Q: What is the starting design, and how does it sit on its target?
The target is the Activator of Hsp90 ATPase homologue 1/2-like C-terminal domain-containing protein from Lysobacter: MTFDGPSTADTASSDRTTHRVDDHSITLRRVLNAPRELVFAAWTDPVQVAKWWGPHGFNSQVRQMDVAVGRMFRICMVASDGAEYPIKGTYQEIVAPERLVYIDDWDDDSKPSQSSRVTVTFAEHGAGKTLLTLEMRFGSIAERVEAEQQEVIPGWGECFERLDALVSAH
The binder is an 82-residue minibinder: MEIAKKILKNSLRNNFNYAYIVYKLAELLEEAENGSGEDSEEERRRKIRYYAEKILYLRRKNGLGEGDEVSRELEEILRRFQ

Computed backbone of the complex, before any changes:
């Protein structure tokens, strides 16, 4: 199966980011104009993560980032009015510079869990470019539908625009 | 962003999805007023309607809305951008 390119009738994601929805997963892909070592570093360096993580209108603070299997990251997305939306991830696999897997959730015990298994791959794509693939995998079709209804596709698309701008400036 | 602060003044403010779509609606409304942004006017109208309807839905699902000032303002936005 192949990913659809940007559609003139559907612009929910950015025009360079494509997406695919399956029963239990949502997958986004984007070609970045940077080698995969730089893109991987942007995902694993807290100074860089703080510059790109979050959709438009949010600025992130990295509260913890222990890049090792079984260890965690904690990132707080902060809205312009100061409201905080802390998230966490627990690393499951780390294969530098090509693959990260983590289990995400809200970093807030007062909220229902909205967890998924996120797989990020960084594949070489010609000279100096990376095909970035992010797959969110859910425990049920209902959880996938709920994530879709929470706008994860355009939200990650906006994160990818910020990431692209960051790594392309190098 | 005045309208975003008004829509967010309730318990749903802690829901990230609600906050995101409220800020998105506010951004689109400013772009419509200023004639700015990258969307065509038709595309922007469609997005404004989508997010305004979604906010009303989330409010009703969580016991907010019927007859309050915020819901009336959102319904007026929907009428403006038919």
């Amino acid at each position: 199966m192949t990913f659809d390119g940007p559609s003139t009738a559907d612009t929910a994601s950015s025009d360079r980011t494509t997406h695919r929805v399956d029963d239990h997963s949502i997958t986004l892909r984007r070609v970045l104009n940077a080698p995969r070592e730089l893109v991987f570093a942007a995902w694993t360096d807290p100074v860089q993560v703080a510059k790109w993580w979050g959709p438009h209108g949010f600025n992130s603070q990295v509260r913890q980032m222990d890049v090792a299997v079984g260890r965690m990251f904690r990132i707080c997305m902060v809205a312009s009015d100061g409201a905080e939306y802390p998230i966490k991830g627990t690393y499951q696999e780390i294969v530098a510079p090509e693959r990260l897997v983590y289990i995400d959730d809200w970093d807030d015990d007062s909220k229902p869990s909205q967890s998924s298994r996120v797989t990020v791959t960084f594949a070489e794509h010609g000279a100096g470019k990376t095909l970035l693939t992010l797959e969110m995998r859910f425990g049920s079709i209902a959880e996938r539908v709920e994530a879709e209804q929470q706008e994860v596709i355009p939200g990650w698309g906006e994160c990818f625009e910020r990431l692209d701008a960051l790594v392309s400036a190098h | 962003m005045e309208i975003a602060k008004k829509i967010l003044k309730n318990s749903l403010r802690n829901n990230f999805n609600y906050a995101y779509i409220v800020y998105k609606l506010a951004e689109l409304l400013e772009e419509a007023e200023n004639g700015s942004g990258e969307d065509s006017e038709e595309e922007r109208r469609r997005k404004i309607r989508y997010y305004a309807e979604k906010i009303l839905y989330l409010r009703r699902k969580n016991g907010l809305g019927e007859g309050d000032e915020v819901s009336r303002e959102l319904e007026e936005i929907l009428r403006r951008f038919q």

A: Every structure and every statement about binding here is a computed prediction, not a measurement. The binder's second helix supplies most of the interface. Its Phe16 nestles among the target's Pro55, Phe58, Met77, Tyr85 and Trp106, while its Tyr20 lies against target Pro55, Phe58, Glu151 and Glu158. Polar contacts surround this patch: binder Arg13 and Tyr23 engage target Asp81, Tyr20 and Lys24 engage target Glu158, and Tyr50 and Lys54, on the third helix, engage target Glu151.

Q: What does L8V+A19Q do to this first parent?

A: The mutant is predicted to bind far more weakly, with no reliable placement on the target. In the parent, first-helix Leu8 only grazes target Asp81, and second-helix Ala19 rests against target Tyr85. A long, polar glutamine may not fit where a methyl group sat, but the substitutions are not separated.

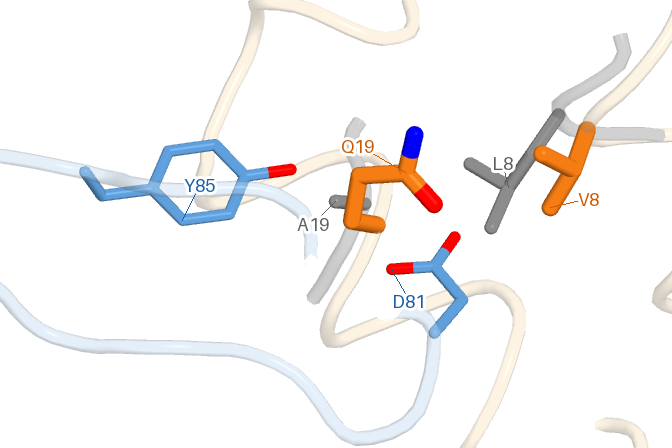
The A19Q and L8V sites near target Asp81 and Tyr85, with old side chains gray, new ones orange and target residues blue. Each close-up shows one of several predicted models, with close polar atoms joined by dashes; the text counts only contacts that most of the models share.

Q: How about L8Y+N15R?

A: Predicted affinity is lower, and the binding geometry is uncertain. Leu8 and the loop residue Asn15 only skim target Asp81 and Tyr85, respectively. Both replacements are larger and could crowd the edge of the interface.

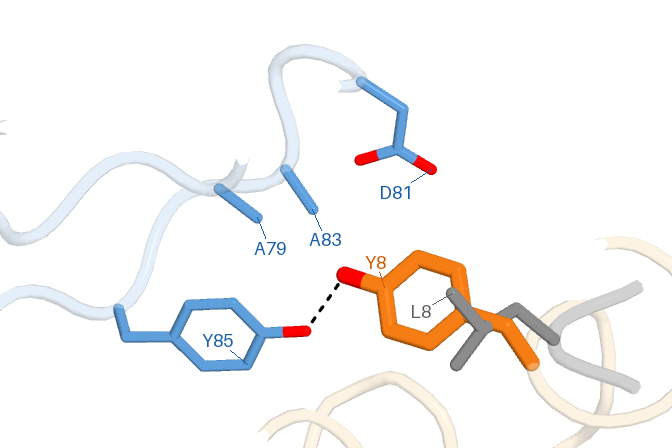
L8Y beside target Ala79, Asp81, Ala83 and Tyr85.

Q: What happens with K24R?

A: It is predicted to bind worse. Arginine keeps this second-helix position's salt bridge to target Glu158, and binder Asn17 and Lys61 even gain polar contacts with target Gln150 and Glu146. The contacts do not explain the loss.

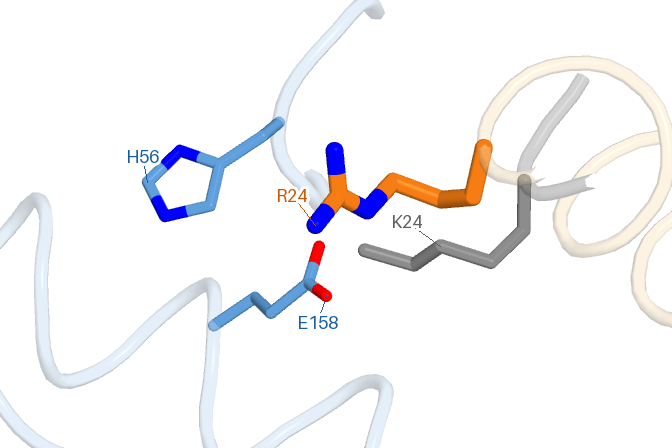
K24R with target His56 and Glu158.

Q: And N15L+N17S+E53Q?

A: This is a predicted loss, with no dependable pose. Of the original residues, second-helix Asn17 leans on target Gln150, Asn15 hardly reaches the target, and third-helix Glu53 has no consistent partner. Serine might cover Gln150 less well, though any of the three could be responsible.

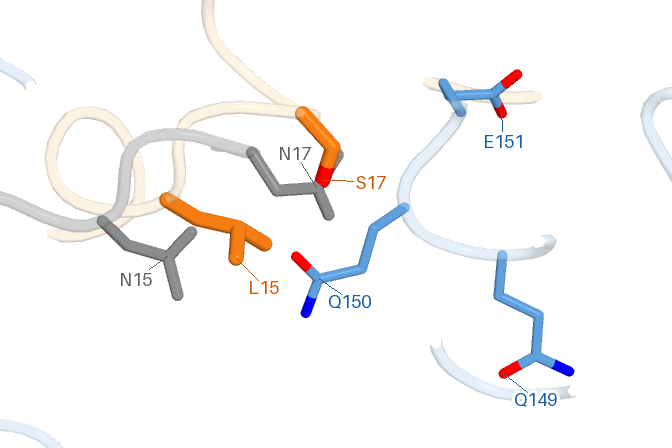
N17S and N15L, shown with target Gln149, Gln150 and Glu151.

Q: What comes of R13W+F16Y+K54I?

A: Predicted affinity decreases sharply, and the mutant cannot be placed with confidence. In the parent, the loop residue Arg13 forms a salt bridge with target Asp81, while Lys54 forms one with target Glu151 and hydrogen-bonds to the backbone of target Gln149. Tryptophan and isoleucine cannot supply those charges, and the hydrophobic patch must also accommodate a hydroxyl at binder position 16.

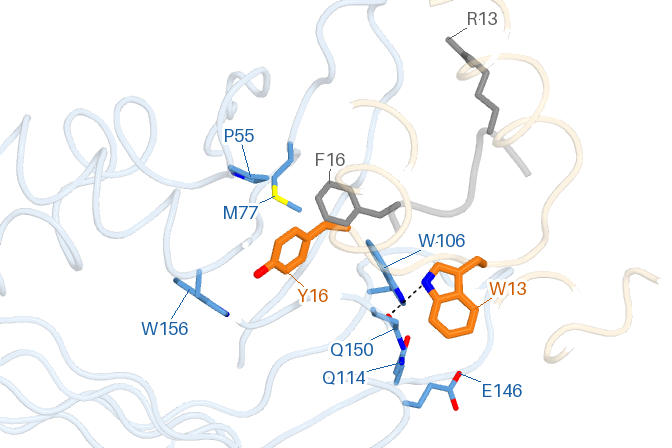
F16Y and R13W, with target residues including Pro55, Met77 and Trp106.

Q: What does F16Y do alone?

A: It is predicted to bind more weakly. Tyrosine keeps phenylalanine's contacts with target Met77, Tyr85 and Trp106 but loses Pro55 and Phe58. The binder shifts, giving up Arg13's salt bridge to target Asp81, while its Asn17 and Ile21 gain contacts around target Gln150. In this background, the hydroxyl seems to be accommodated at the expense of the original fit.

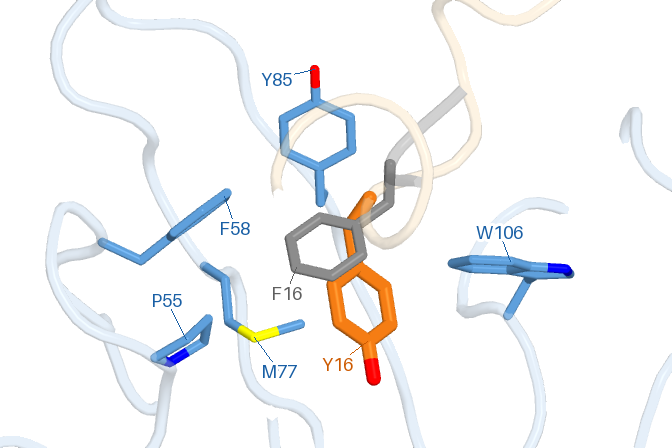
F16Y amid target Pro55, Phe58, Met77, Tyr85 and Trp106.

Q: What about K24L?

A: A large predicted loss follows, and no trustworthy pose emerges. Leucine cannot reproduce lysine's salt bridge to target Glu158. Since arginine costs less, positive charge probably matters here, with lysine's shape suiting the site best of the three.

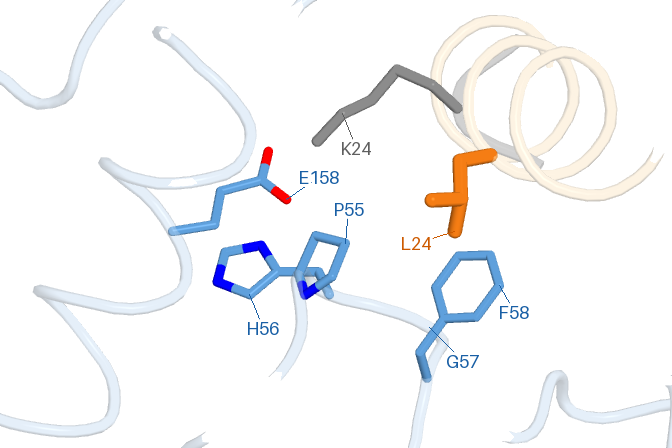
K24L laid onto the parent's pose, near target Pro55, His56, Phe58 and Glu158.

Q: How does N14S fare?

A: It is predicted to bind more tightly and becomes the parent. Both asparagine and serine hydrogen-bond to target Lys111 through the backbone, so the contacts offer no explanation. The smaller side chain may suit the loop leading into the second helix.

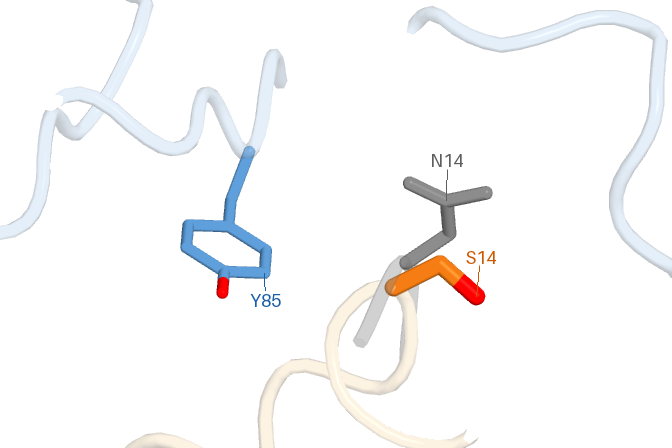
N14S near target Tyr85.

Q: What is the effect of N62A?

A: Predicted affinity is much lower, and the placement becomes unreliable. Asn62, on the third helix, has no lasting contact with the target. It may support the binder's own fold, as asparagine often does near a helix end, but that is conjecture.

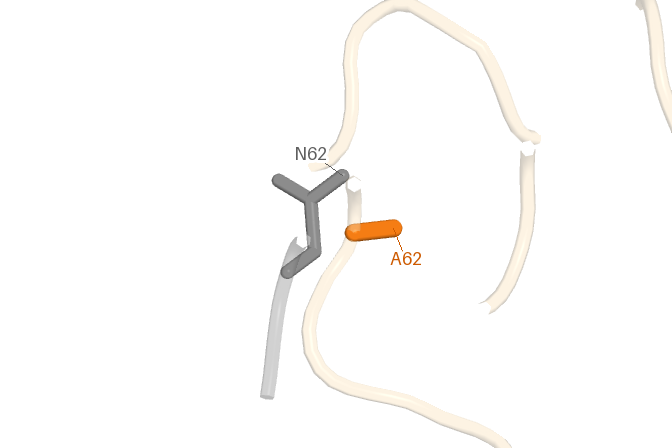
N62A laid onto the parent's pose, with no target residue close enough to draw.

Q: And R13F+K54T?

A: This mutant is predicted to bind far worse, without a credible pose. Phenylalanine cannot replace Arg13's salt bridge to target Asp81, and threonine is too short and lacks the charge to mimic Lys54 at target Gln149 and Glu151. Removing both positive charges again goes with a heavy loss, although their shares are unknown.

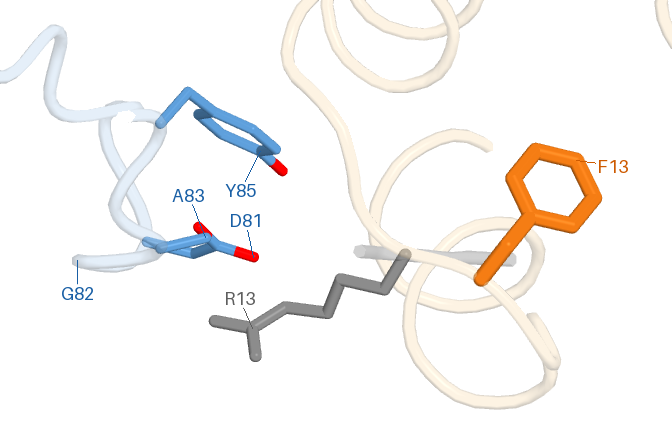
R13F laid onto the parent's pose, beside target Asp81, Gly82, Ala83 and Tyr85.

Q: What does N17S+Y23L bring?

A: It brings a steep predicted loss. Ser17 still touches target Gln150, and binder Ile21 picks up target Glu151. Further along the second helix, Leu23 keeps tyrosine's contact with target Phe58 but loses Ala79 and the hydrogen bond to Asp81. That points toward the missing ring and hydroxyl, without clearing N17S.

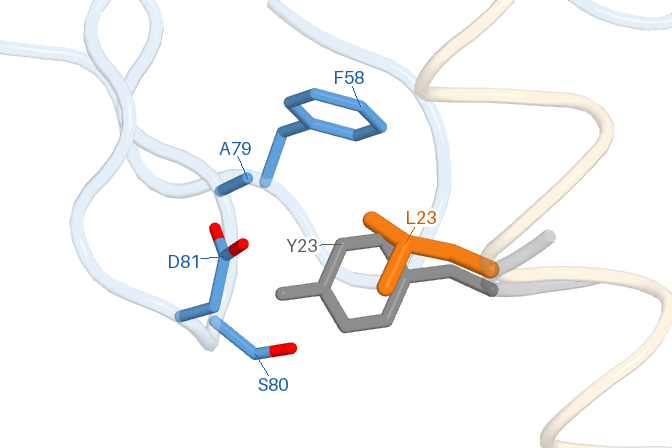
Y23L with target Phe58, Ala79, Ser80 and Asp81.

Q: How does E27S+Y50K+K54V compare with the parent?

A: Predicted affinity decreases greatly, and the binder adopts a different pose. Lys50 makes a salt bridge to target Glu151 in place of tyrosine's packing and hydrogen bond. Val54 merely rests against target Gln149, without lysine's polar contacts, and second-helix Ser27 loses a faint contact with target His56. Relocating the positive charge apparently does not make up for what is removed.

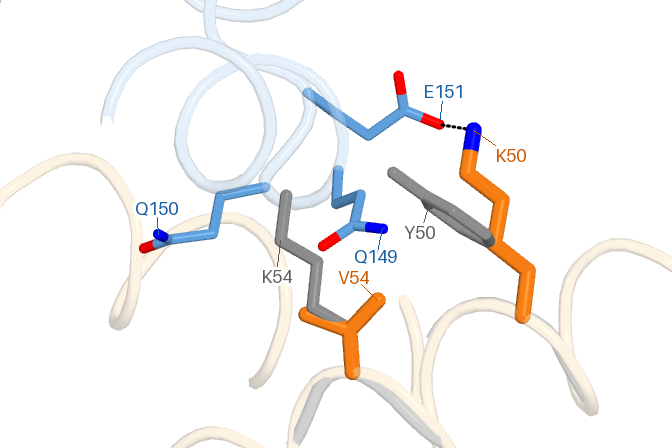
Y50K and K54V near target Gln149, Gln150 and Glu151, with the old binder laid onto the new pose.

Q: What about S14H+E27D?

A: The pair is predicted to bind worse. His14 retains the backbone hydrogen bond to target Lys111, while the shorter Asp27 no longer brushes target His56. Binder Arg13 loses contact with target Ala83, though Tyr50 and Tyr51 gain target Ala9. A preference for a small residue at position 14 would fit, but E27D clouds the comparison.

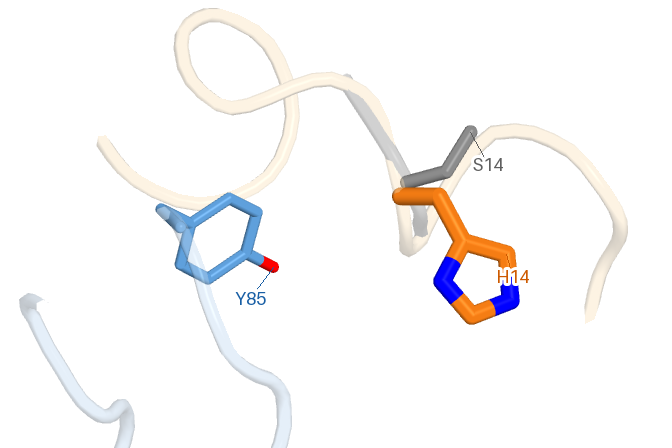
S14H near target Tyr85.

Q: And N15F+Y50F?

A: Predicted affinity falls a long way, leaving the pose in doubt. Phe50 lacks the hydroxyl that tyrosine offers target Glu151, and Phe15 puts a bulky ring in a loop position that scarcely met target Tyr85. Either could be costly.

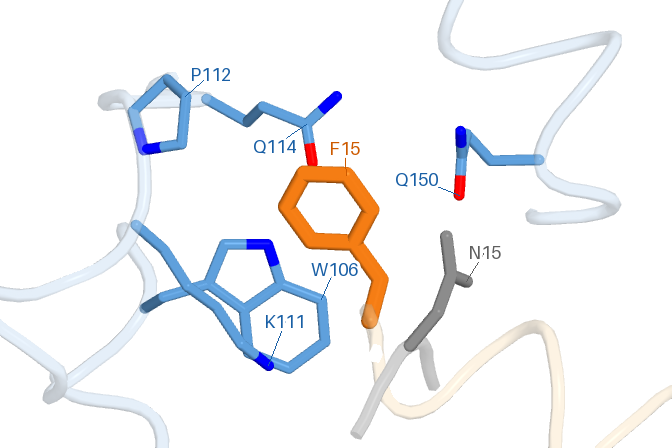
N15F laid onto the parent's pose, near target Trp106, Lys111, Pro112, Gln114 and Gln150.

Q: What happens with L8M+F16Y+N17V?

A: Predicted affinity increases, and all three pass into the new parent. Met8 lightly touches target Tyr85 as well as Asp81. Tyr16 loses target Pro55 but this time keeps Phe58, along with Met77, Tyr85 and Trp106. Val17 extends its position's contact from target Gln150 to Glu151, perhaps because a nonpolar branch fits against their methylene groups. Binder Tyr20, Ile21 and Tyr50 also gain target Pro154, Glu151 and Phe3, respectively. F16Y alone is a predicted loss in the earlier parent, so its surroundings may matter, and no single substitution can claim the gain.

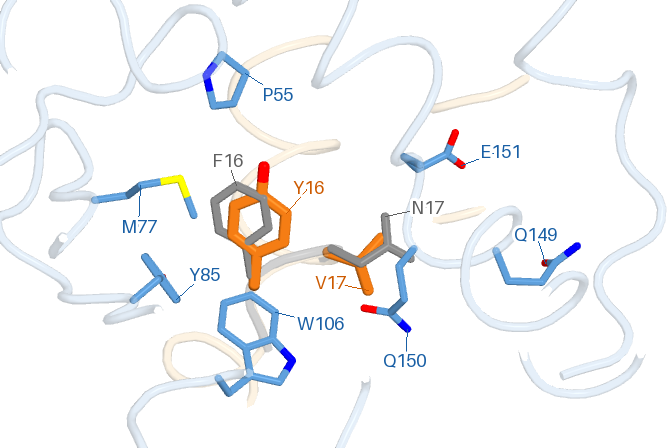
F16Y and N17V, with target residues including Met77, Tyr85, Trp106, Gln150 and Glu151.

Q: What does L58F do in the binder's third helix?

A: Predicted affinity is essentially unchanged, so the parent stays. Neither leucine nor phenylalanine holds a contact with the target. Binder Tyr20, Ile21 and Lys47 lose touch with target Pro154, Glu151 and Thr11, respectively, which suggests that these contacts contribute little.

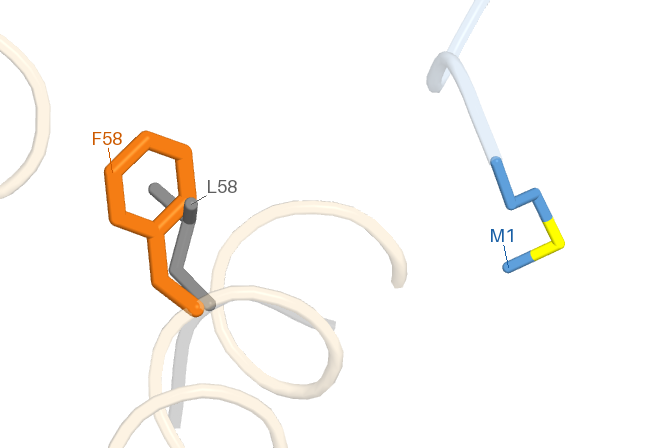
Binder substitution L58F near target Met1.

Q: How about I3L+V22A?

A: This mutant is predicted to bind better and takes over as parent. The positions lie in the first and second helices, and neither engages the target before or after. Binder Ile21 and Lys47 actually lose contacts, so the interface does not account for the gain. Leucine and alanine favor helices more than the β-branched residues they replace, which might steady the fold.

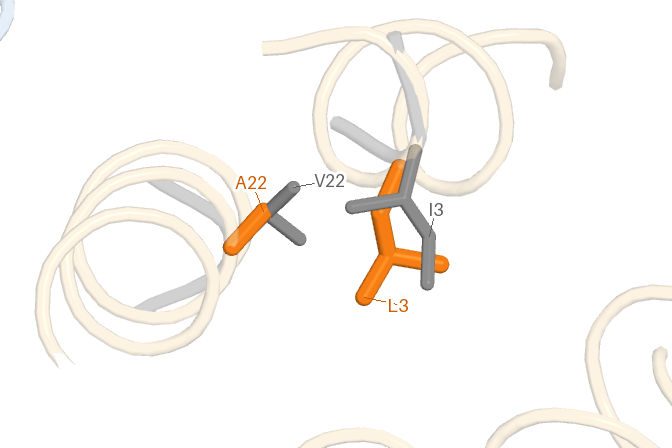
I3L and V22A, with no target residue close enough to draw.

Q: And Y20W?

A: Predicted affinity is lower. Tryptophan keeps contact with target Pro55, Phe58, Glu151 and Glu158 and trades Gly155 for Pro154, but loses tyrosine's hydrogen bond to Glu158. Binder Tyr23 gains a hydrogen bond to target Asp81, while Glu27 loses its packing against target His56. The larger ring seems a poor exchange for a well-placed hydroxyl.

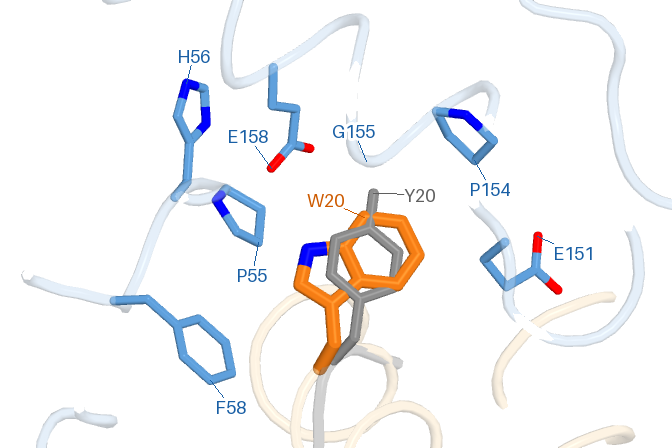
Y20W among target residues including Pro55, Phe58, Glu151, Pro154, Gly155 and Glu158.

Q: Which design comes out best overall?

A: The one carrying I3L+L8M+N14S+F16Y+N17V+V22A, which is predicted to bind far more tightly than the start and has a confidently modelled interface. Its sequence is: MELAKKIMKNSLRSNYVYAYIAYKLAELLEEAENGSGEDSEEERRRKIRYYAEKILYLRRKNGLGEGDEVSRELEEILRRFQ

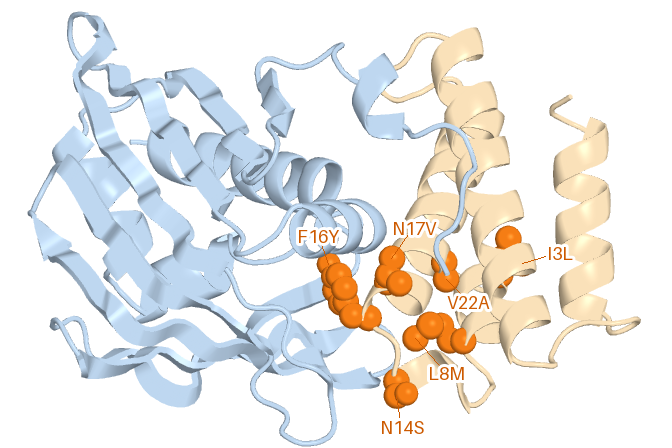
The final complex, with the target pale blue, the binder pale orange and side chains that differ from the start as orange spheres.

Q: What does this target want from a binder?

A: The predictions favor an aromatic core with polar partners for the surrounding acids. Binder position 16 fills the patch formed by target Phe58, Met77, Tyr85 and Trp106, with tyrosine favored only in combination with Met8 and Val17. Tyr20 pairs ring packing with a hydrogen bond to target Glu158, and Lys24 adds a salt bridge there.

On evidence from combined substitutions, the predictions also favor Arg13 and Tyr23 facing target Asp81, Tyr50 and Lys54 facing target Glu151, and a small Ala19 against target Tyr85. In the final model, the third helix additionally lies along the target's N-terminal stretch, including Phe3 and Thr8. Away from direct side-chain contacts, Ser14, Asn62 and the Leu3 and Ala22 pair are preferred.

The predictions disfavor stripping the charges or hydroxyls that meet the target's acids, swapping Tyr20 for tryptophan or Lys24 for arginine, and possibly adding bulk at position 15. They also caution against assuming that a residue is free to change because it does not touch the target.